The target is a putative PemK protein from Actinomycetes.

Target sequence: MIRGAVYRVDLGEARRGHEQRSRRYGLVLSPTDMAWSVATIVPTSTRAQPAVFRPEIELGGVPTRFLVDQLRSIDVRFLHGEPAYFLHREEFEEVEVAVSRYLGL

Starting nanobody, with both chains numbered sequentially: QVQLVESGGGLVQTGDSLRLSCAASGRIDDNYILGWFRQAPGKERELVAAIVIYYGATYYADFAKGRFTISRDNAKNMLYLRMSSLKPEDTAVYYCAAESGRITLSRPENYDYWGQGTQVTVSS

The predicted pose of the binder on its target:
């Protein structure tokens, strides 16, 4: 898992019923190159309500909110394939600031 | 804008090592992804390795893991691919490529700039 990369996230184990698997992405914040079974992610959504702690960044031309308030750790097996996107430096820094502010750091 | 020139290809034997170089000219900033692709006769161009400059992260195709190393010299604007334990199936034209779009690393169509390629031939 690469810090700063956005991966597809399969939320099948986290859902009950007909949750739309395969439509969500997560930005990895945990360190790159850790031999670890868990990654810490910021989930994304194109439909979530706006908030000051939900930076909006275009991914592939689509405005996408980074849900800092839903920061979570997941099993790396839920992160599928190669990275779908990488945030530019300025964009990643915006999310880092939002995480820091949200967590009081 | 960005020009890429590969060098270092040639004929080698199975088990040999070889280092490919890519000289970049023009403006390449932290938001670029730099990659090596290869294309064997009759096959599609495929990703070998990439560097995501800002994050300092490297990505390798499965066939390259443990045998190939991508690296960059920022001061000289050079990209390298060190290939070891070469096999006949590594025979291909190798291309240096650059993109600023930040979309899927492995798709050649996402890369904006390409070198002319350098031939690597691995004999048995």
């Amino acid at each position: 898992m690469i810090r700063g990369a956005v991966y597809r996230v399969d939320l099948g184990e986290a859902r009950r019923g007909h949750e739309q698997r395969s439509r969500r992405y997560g930005l990895v914040l945990s360190p790159t190159d850790m031999a670890w079974s868990v990654a810490t992610i910021v989930p994304t959504s194109t439909r979530a309500q706006p908030a000051v702690f939900r930076p909006e960044i275009e991914l592939g031309g689509v405005p996408t909110r980074f849900l800092v308030d839903q920061l979570r750790s997941i099993d790396v097996r839920f992160l599928h394939g190669e990275p779908a996107y990488f945030l530019h430096r300025e964009e990643f820094e915006e999310v880092e600031v939002a995480v820091s502010r949200y967590l009081g750091l | 804008q960005v020009q890429l020139v590969e060098s270092g290809g040639g004929l080698v034997q199975t088990g040999d090592s070889l280092r490919l170089s890519c000289a970049a000219s023009g403006r390449i900033d932290d938001n670029y992804i730099l990659g090596w692709f290869r294309q064997a006769p009759g096959k599609e161009r495929e990703l070998v390795a990439a560097i995501v400059i800002y994050y300092g992260a490297t990505y390798y195709a499965d066939f390259a893991k443990g045998r190939f190393t991508i690296s960059r010299d920022n001061a000289k604007n050079m990209l390298y691919l060190r290939m070891s334990s070469l096999k006949p199936e590594d025979t291909a034209v190798y291309y240096c490529a650059a993109e600023s779009g930040r979309i899927t690393l492995s798709r050649p169509e996402n890369y904006d700039y390409w070198g002319q390629g350098t031939q690597v031939t691995v004999s048995s």

None of these binders was made or tested, so every structure and binding effect described here is a prediction.

The first candidate carries Y54P/R102N/I103A, and its predicted affinity is lower than that of the starting design. In the starting nanobody, Y54 rests against target R89, and I103 only grazes target A84. R102 does much more: it pairs its backbone with target F86, packs against F86 and H88, hydrogen-bonds to H88 and forms a salt bridge with E91. The mutant cannot be placed reliably on the target, so its contacts are unknown and no single mutation can be blamed.

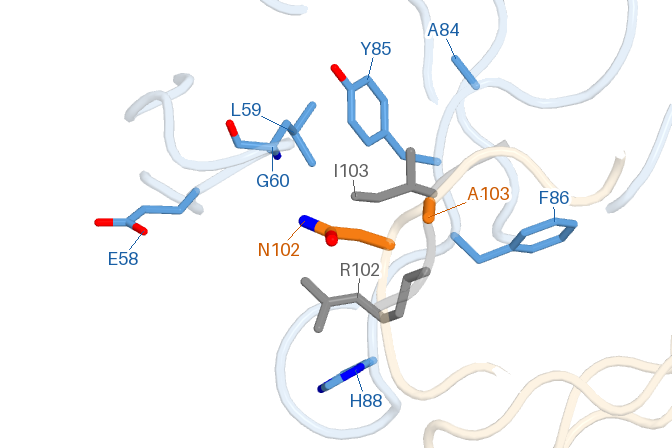
R102N and I103A laid onto the earlier pose near target A84, Y85, F86 and H88, with old side chains gray, new ones orange and target residues blue. In every panel, a dashed line is a polar contact in that particular model; a bond that most other predictions lack is treated as absent in the text.

With Y54D/R102G, predicted binding is reduced. Aspartate could in principle pair with target R89, but it lacks the broad face of tyrosine, and glycine leaves no side chain to cover target F86 and H88. The binding mode is uncertain, so these are only plausible causes.

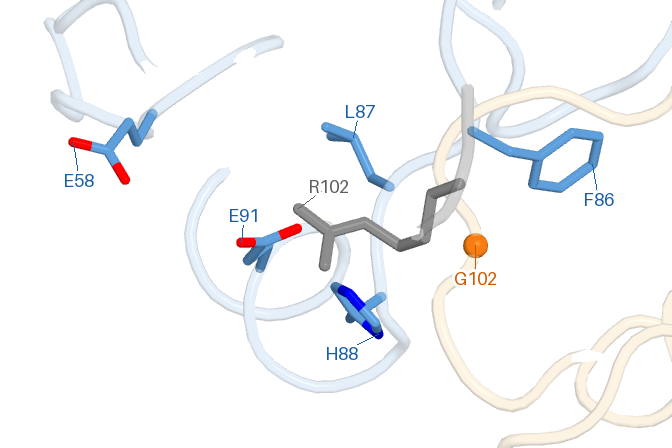
R102G beside target F86, H88 and E91.

The V52D/S106K candidate is also predicted to bind worse. Binder V52 packs against target F86, while S106 hydrogen-bonds to target E82 through both backbone and side chain. No dependable pose emerges, but a charge against a phenyl ring is likely to be costly, and a long lysine may not reproduce the short reach of serine.

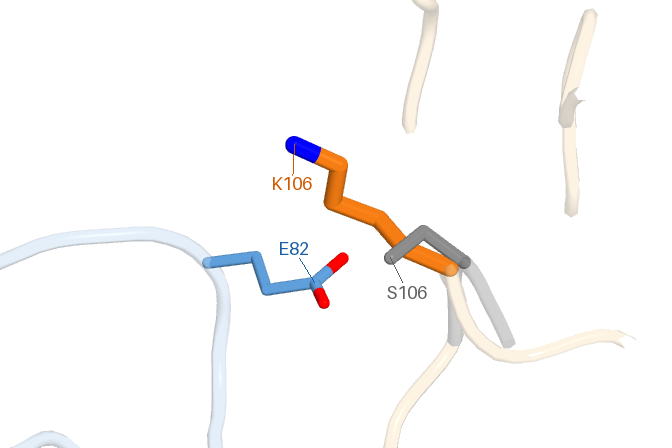
S106K laid onto the earlier pose next to target E82.

The modelled interface deteriorates with N31L/S106D. Binder N31 lies against target H88 and hydrogen-bonds to E90 and the backbone of R89, bonds that a leucine side chain cannot make. Aspartate at 106 would bring a negative charge up to target E82. Either change could explain why the complex becomes uncertain.

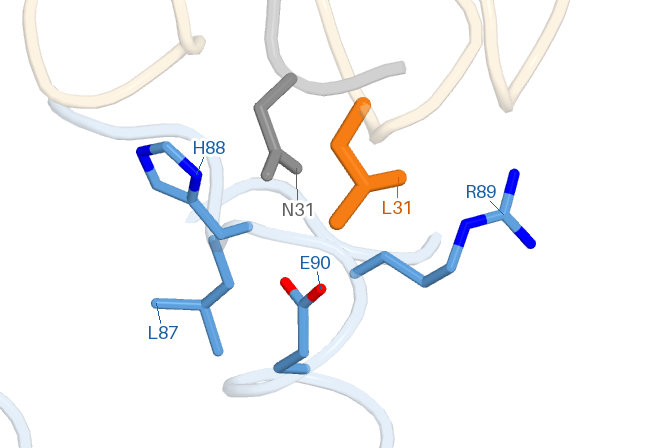
N31L near target H88, R89 and E90.

V52P/Y54R/L105E gives lower predicted affinity and no trustworthy pose. Binder V52 and L105 both offer nonpolar surface to target F86. Proline may distort the backbone at one site and glutamate puts a charge at the other, while arginine at 54 would face the like charge of target R89.

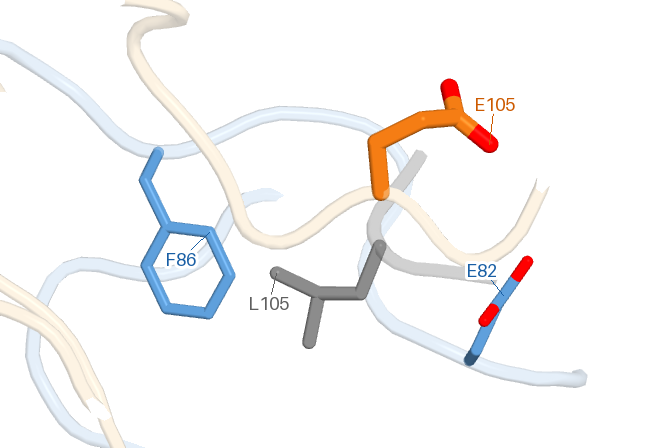
L105E laid onto the earlier pose beside target E82 and F86.

For N31K/R102T, predicted binding is again reduced. Both original residues touch target H88, so this candidate disturbs that contact from two sides. Lysine might complement target E90, but it is a poor copy of the compact asparagine amide. The model does not settle where this nanobody sits.

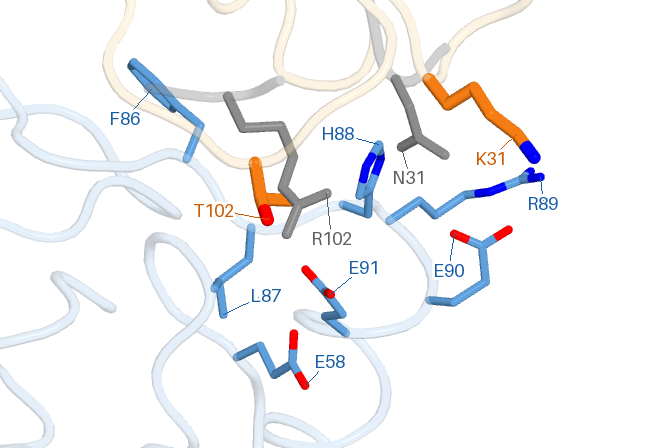
R102T and N31K along target F86, H88, R89, E90 and E91.

Next comes N31Q/I33L, which is predicted to bind worse. Both mutations are conservative: glutamine extends the amide by one carbon, and leucine moves the branch of a side chain that packs against target F86. The pose nevertheless becomes unreliable, which suggests that exact shape matters at one or both sites.

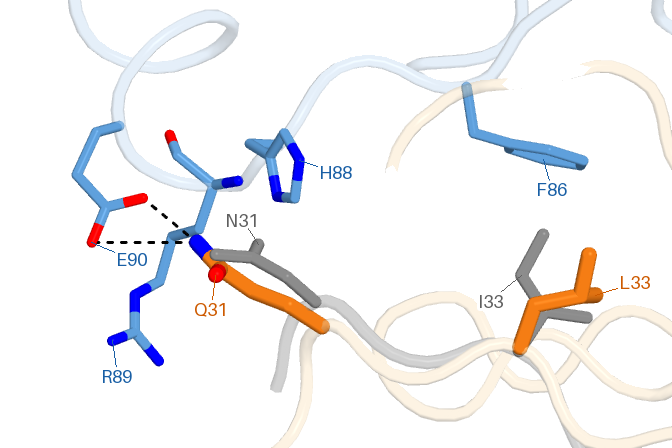
N31Q and I33L near target F86, H88, R89 and E90.

With V52I/G101N, predicted affinity is higher, and this becomes the best design so far. I52 packs against target F86 as valine did, and its extra carbon may fill the space more snugly. Position 101 has no persistent target contact before or after, although replacing glycine could stiffen CDR3. The contacts do not show which mutation helps.

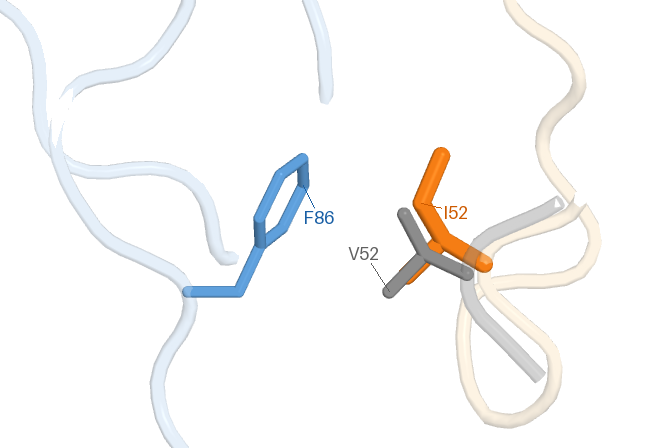
V52I against target F86.

Adding D30Y/Y54M/R102Q to that design makes predicted binding much worse. Binder D30 forms a salt bridge with target R89 while Y54 packs against the same arginine, and both partners are replaced at once. R102, which in this background also reaches the backbone of target E58, gives up its charge. No reliable pose is available to separate these effects.

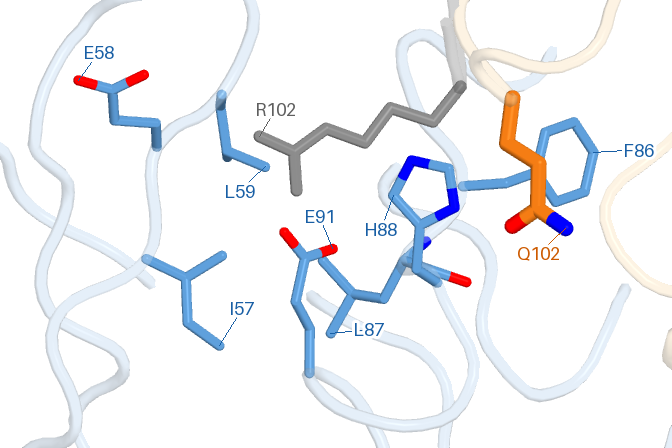
R102Q among target E58, F86, H88 and E91.

N31I/R102Y/S106R sharply lowers predicted affinity and leaves the placement in doubt. Isoleucine cannot supply the hydrogen bonds that N31 makes to target R89 and E90. Tyrosine at 102 and arginine at 106 may also fit poorly, the latter being far larger than the serine that holds target E82.

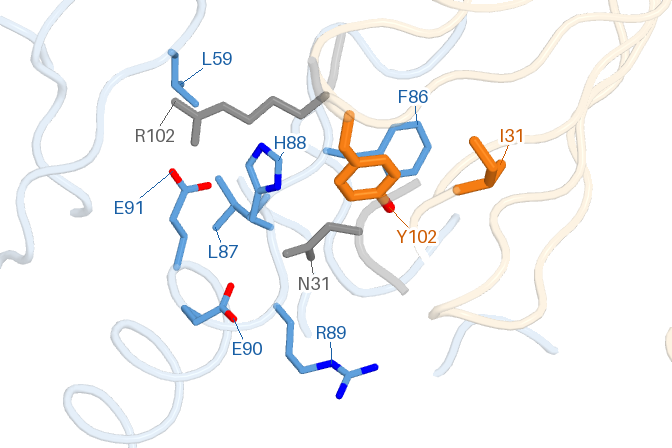
R102Y and N31I near target F86, H88, R89, E90 and E91.

The modelled interface deteriorates greatly with Y55G/S100Y. Binder Y55 nestles among target R3, G4, F86 and F92 and hydrogen-bonds to the backbone of L87, so glycine would leave a sizeable gap. S100 binds target H88 through its backbone, and a bulky ring might displace that part of the loop. Both explanations are inferences, since the mutant has no well-defined pose.

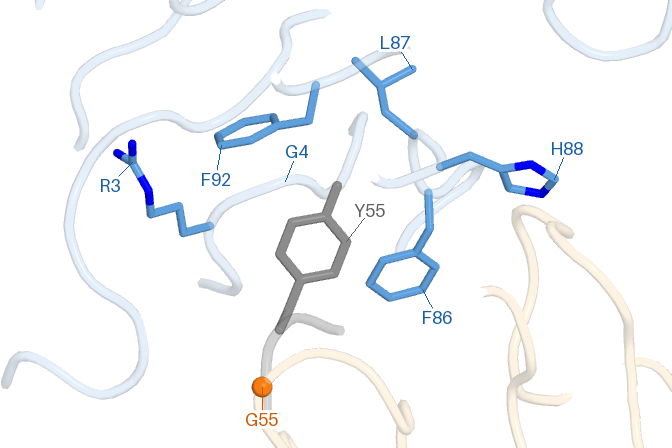
Y55G laid onto the earlier pose among target R3, G4, F86, L87 and F92.

Y55S/R102L/S106R is likewise predicted to bind far worse. Serine retains a hydroxyl at 55, but without the ring it can neither reach as far nor cover target F86 and F92. The salt bridge from 102 to target E91 is ruled out, and the serine facing target E82 is replaced too. With the complex unresolved, the cost of each mutation is unknown.

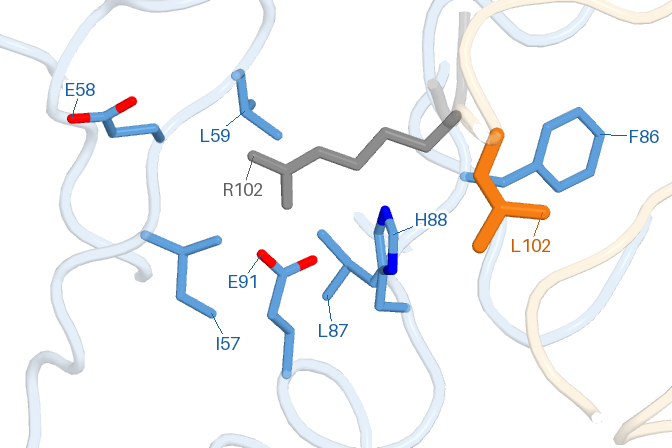
R102L beside target E58, F86, H88 and E91.

For S100T/R102N, predicted binding is improved, and both mutations join the best design so far. T100 keeps the backbone hydrogen bond to target H88. N102 loses the links to target E58 and E91, but preserves the backbone pairing with F86 and the packing on F86 and H88. It also adds hydrogen bonds to H88 and the F86 backbone, while binder I103 now packs against target Y85.

The salt bridge to E91 therefore seems dispensable. R102N also appeared in the first candidate, with different partners and in a different background, which shows how little a combined result says about any one mutation.

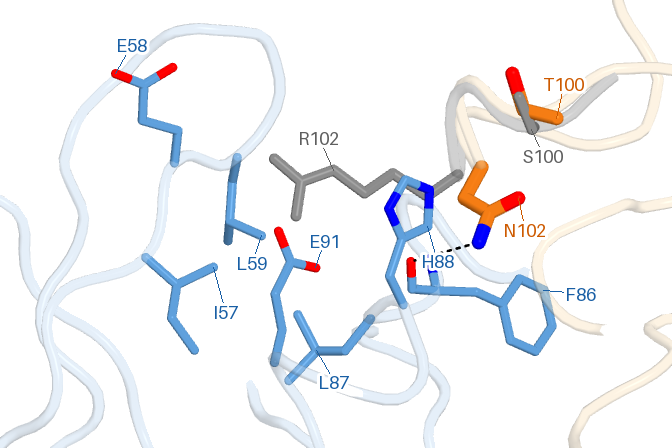
R102N and S100T near target E58, F86, H88 and E91.

Predicted affinity falls steeply with N31T/I52L, and the pose is no longer dependable. Threonine is polar, but probably cannot span target R89 and E90 as asparagine does. Leucine lacks the branch near the backbone that valine and isoleucine share, which may alter the fit against target F86.

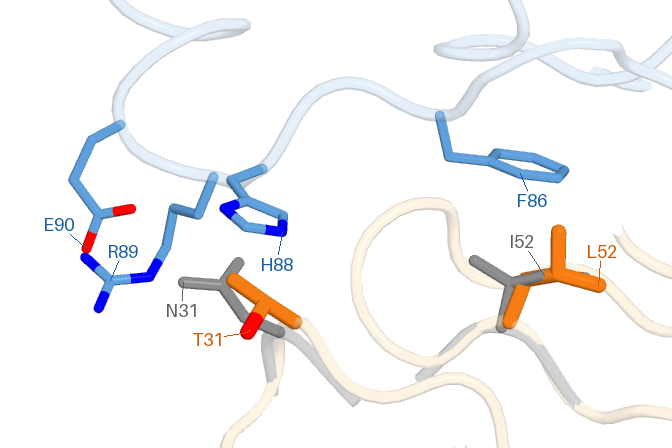
N31T and I52L laid onto the earlier pose near target F86, H88, R89 and E90.

The I52L/Y55G candidate is predicted to bind much worse. It reshapes one contact with target F86 and removes the ring that touches target R3, G4, F86, L87 and F92. Losing the tyrosine is the more obvious suspect, but the placement is uncertain and neither mutation is tried alone.

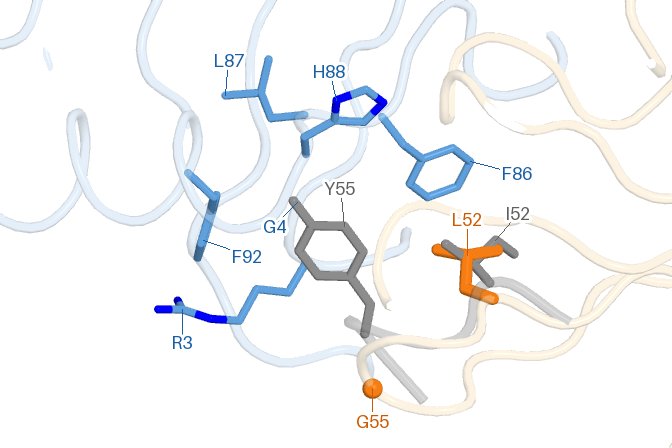
Y55G and I52L laid onto the earlier pose among target R3, G4, F86, L87 and F92.

T58V/Y59T reduces predicted binding. Binder T58 only brushes target I2, while Y59 packs against target E82, and neither replacement keeps a lasting contact. Threonine is probably too short to cover this edge of the site as the tyrosine ring does.

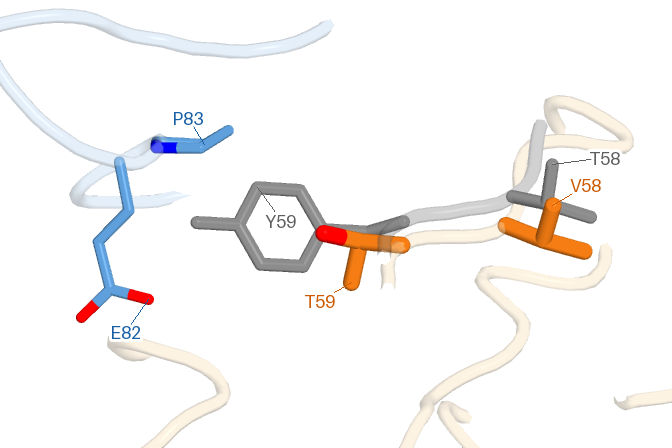
Y59T and T58V near target E82 and P83.

With E99Q/N102L/I103L, predicted affinity is much higher, making this the best design so far. L102 gives up the side-chain hydrogen bonds of asparagine but keeps the backbone pairing with target F86 and the packing on F86 and H88. L103 still lies against target Y85, and binder T104 gains a hydrogen bond to the backbone of target P83.

Leucine may suit the two rings beside 102 because it covers them without burying a polar group. Its presence in the earlier Y55S/R102L/S106R candidate suggests that the other mutations, or the background, caused that decline. Position 99 makes no steady contact as either residue, so the contacts cannot explain any part it plays, and the gain belongs to all three mutations together.

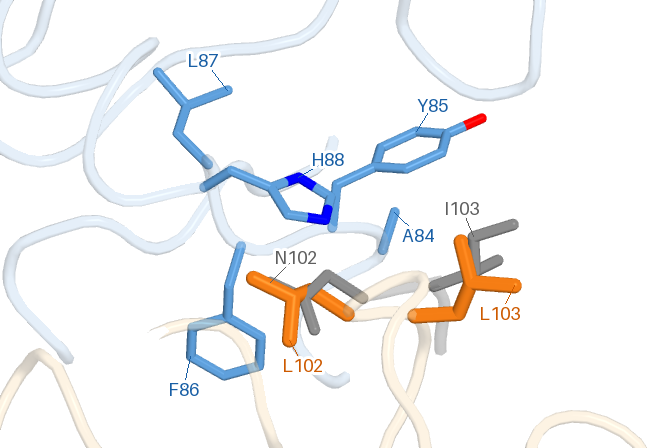
N102L and I103L along target A84, Y85, F86 and H88.

D30P/L102Y greatly reduces predicted binding. Y102 keeps the contacts of leucine and adds target L87, while binder A57 picks up target I2 and binder Y59 picks up E82 and P83. However, P30 loses the salt bridge to target R89, and binder N31 loses its contacts with H88, R89 and E90. Proline may reshape CDR1, or the larger ring may shift the nanobody. Either way, the new packing apparently does not repay the lost polar contacts.

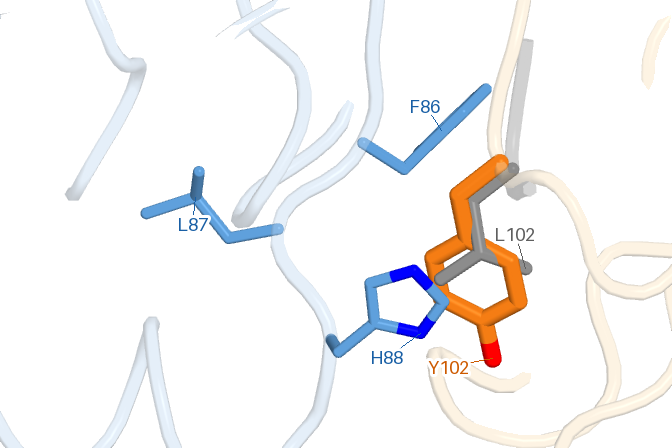
L102Y against target F86, L87 and H88.

The best design overall carries V52I/E99Q/S100T/G101N/R102L/I103L. It is predicted to bind far better than the starting nanobody, with a confidently modelled interface.

Final sequence: QVQLVESGGGLVQTGDSLRLSCAASGRIDDNYILGWFRQAPGKERELVAAIIIYYGATYYADFAKGRFTISRDNAKNMLYLRMSSLKPEDTAVYYCAAQTNLLTLSRPENYDYWGQGTQVTVSS

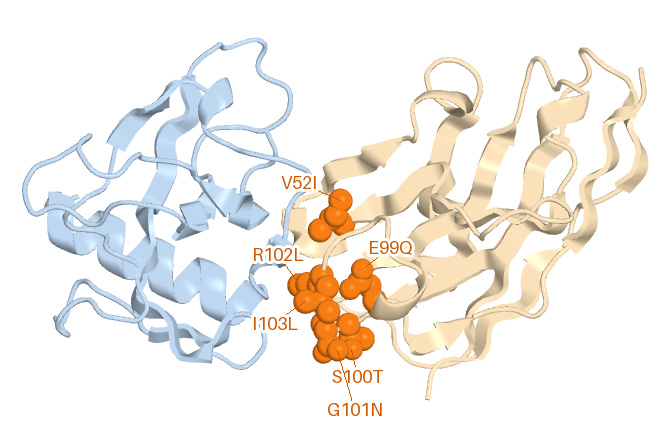
The whole final complex, with the target pale blue, the binder pale orange and the side chains that differ from the start as orange spheres.

Against this target, the predictions favor a close, largely nonpolar fit around F86, supplied by binder I33, I52, Y55, L102 and L105. Position 55 appears to need a large aromatic side chain that also reaches target R3, G4 and F92 and hydrogen-bonds to the L87 backbone. CDR3 pairs its backbone with target A84 and F86 through positions 104 and 102, and holds H88 through position 100. The best predicted combination has leucine at 102 and 103, the latter against target Y85, and needs no salt bridge to E91.

Around that core, the predictions favor keeping D30 and Y54 against target R89, N31 against H88, R89 and E90, and a small hydroxyl at 106 for E82. They argue against placing charge beside target F86, shrinking binder Y55 or Y59, replacing N31, or trading the CDR1 contacts for more packing elsewhere. Because every candidate combines mutations, these preferences are firmer for groups of residues than for any single position.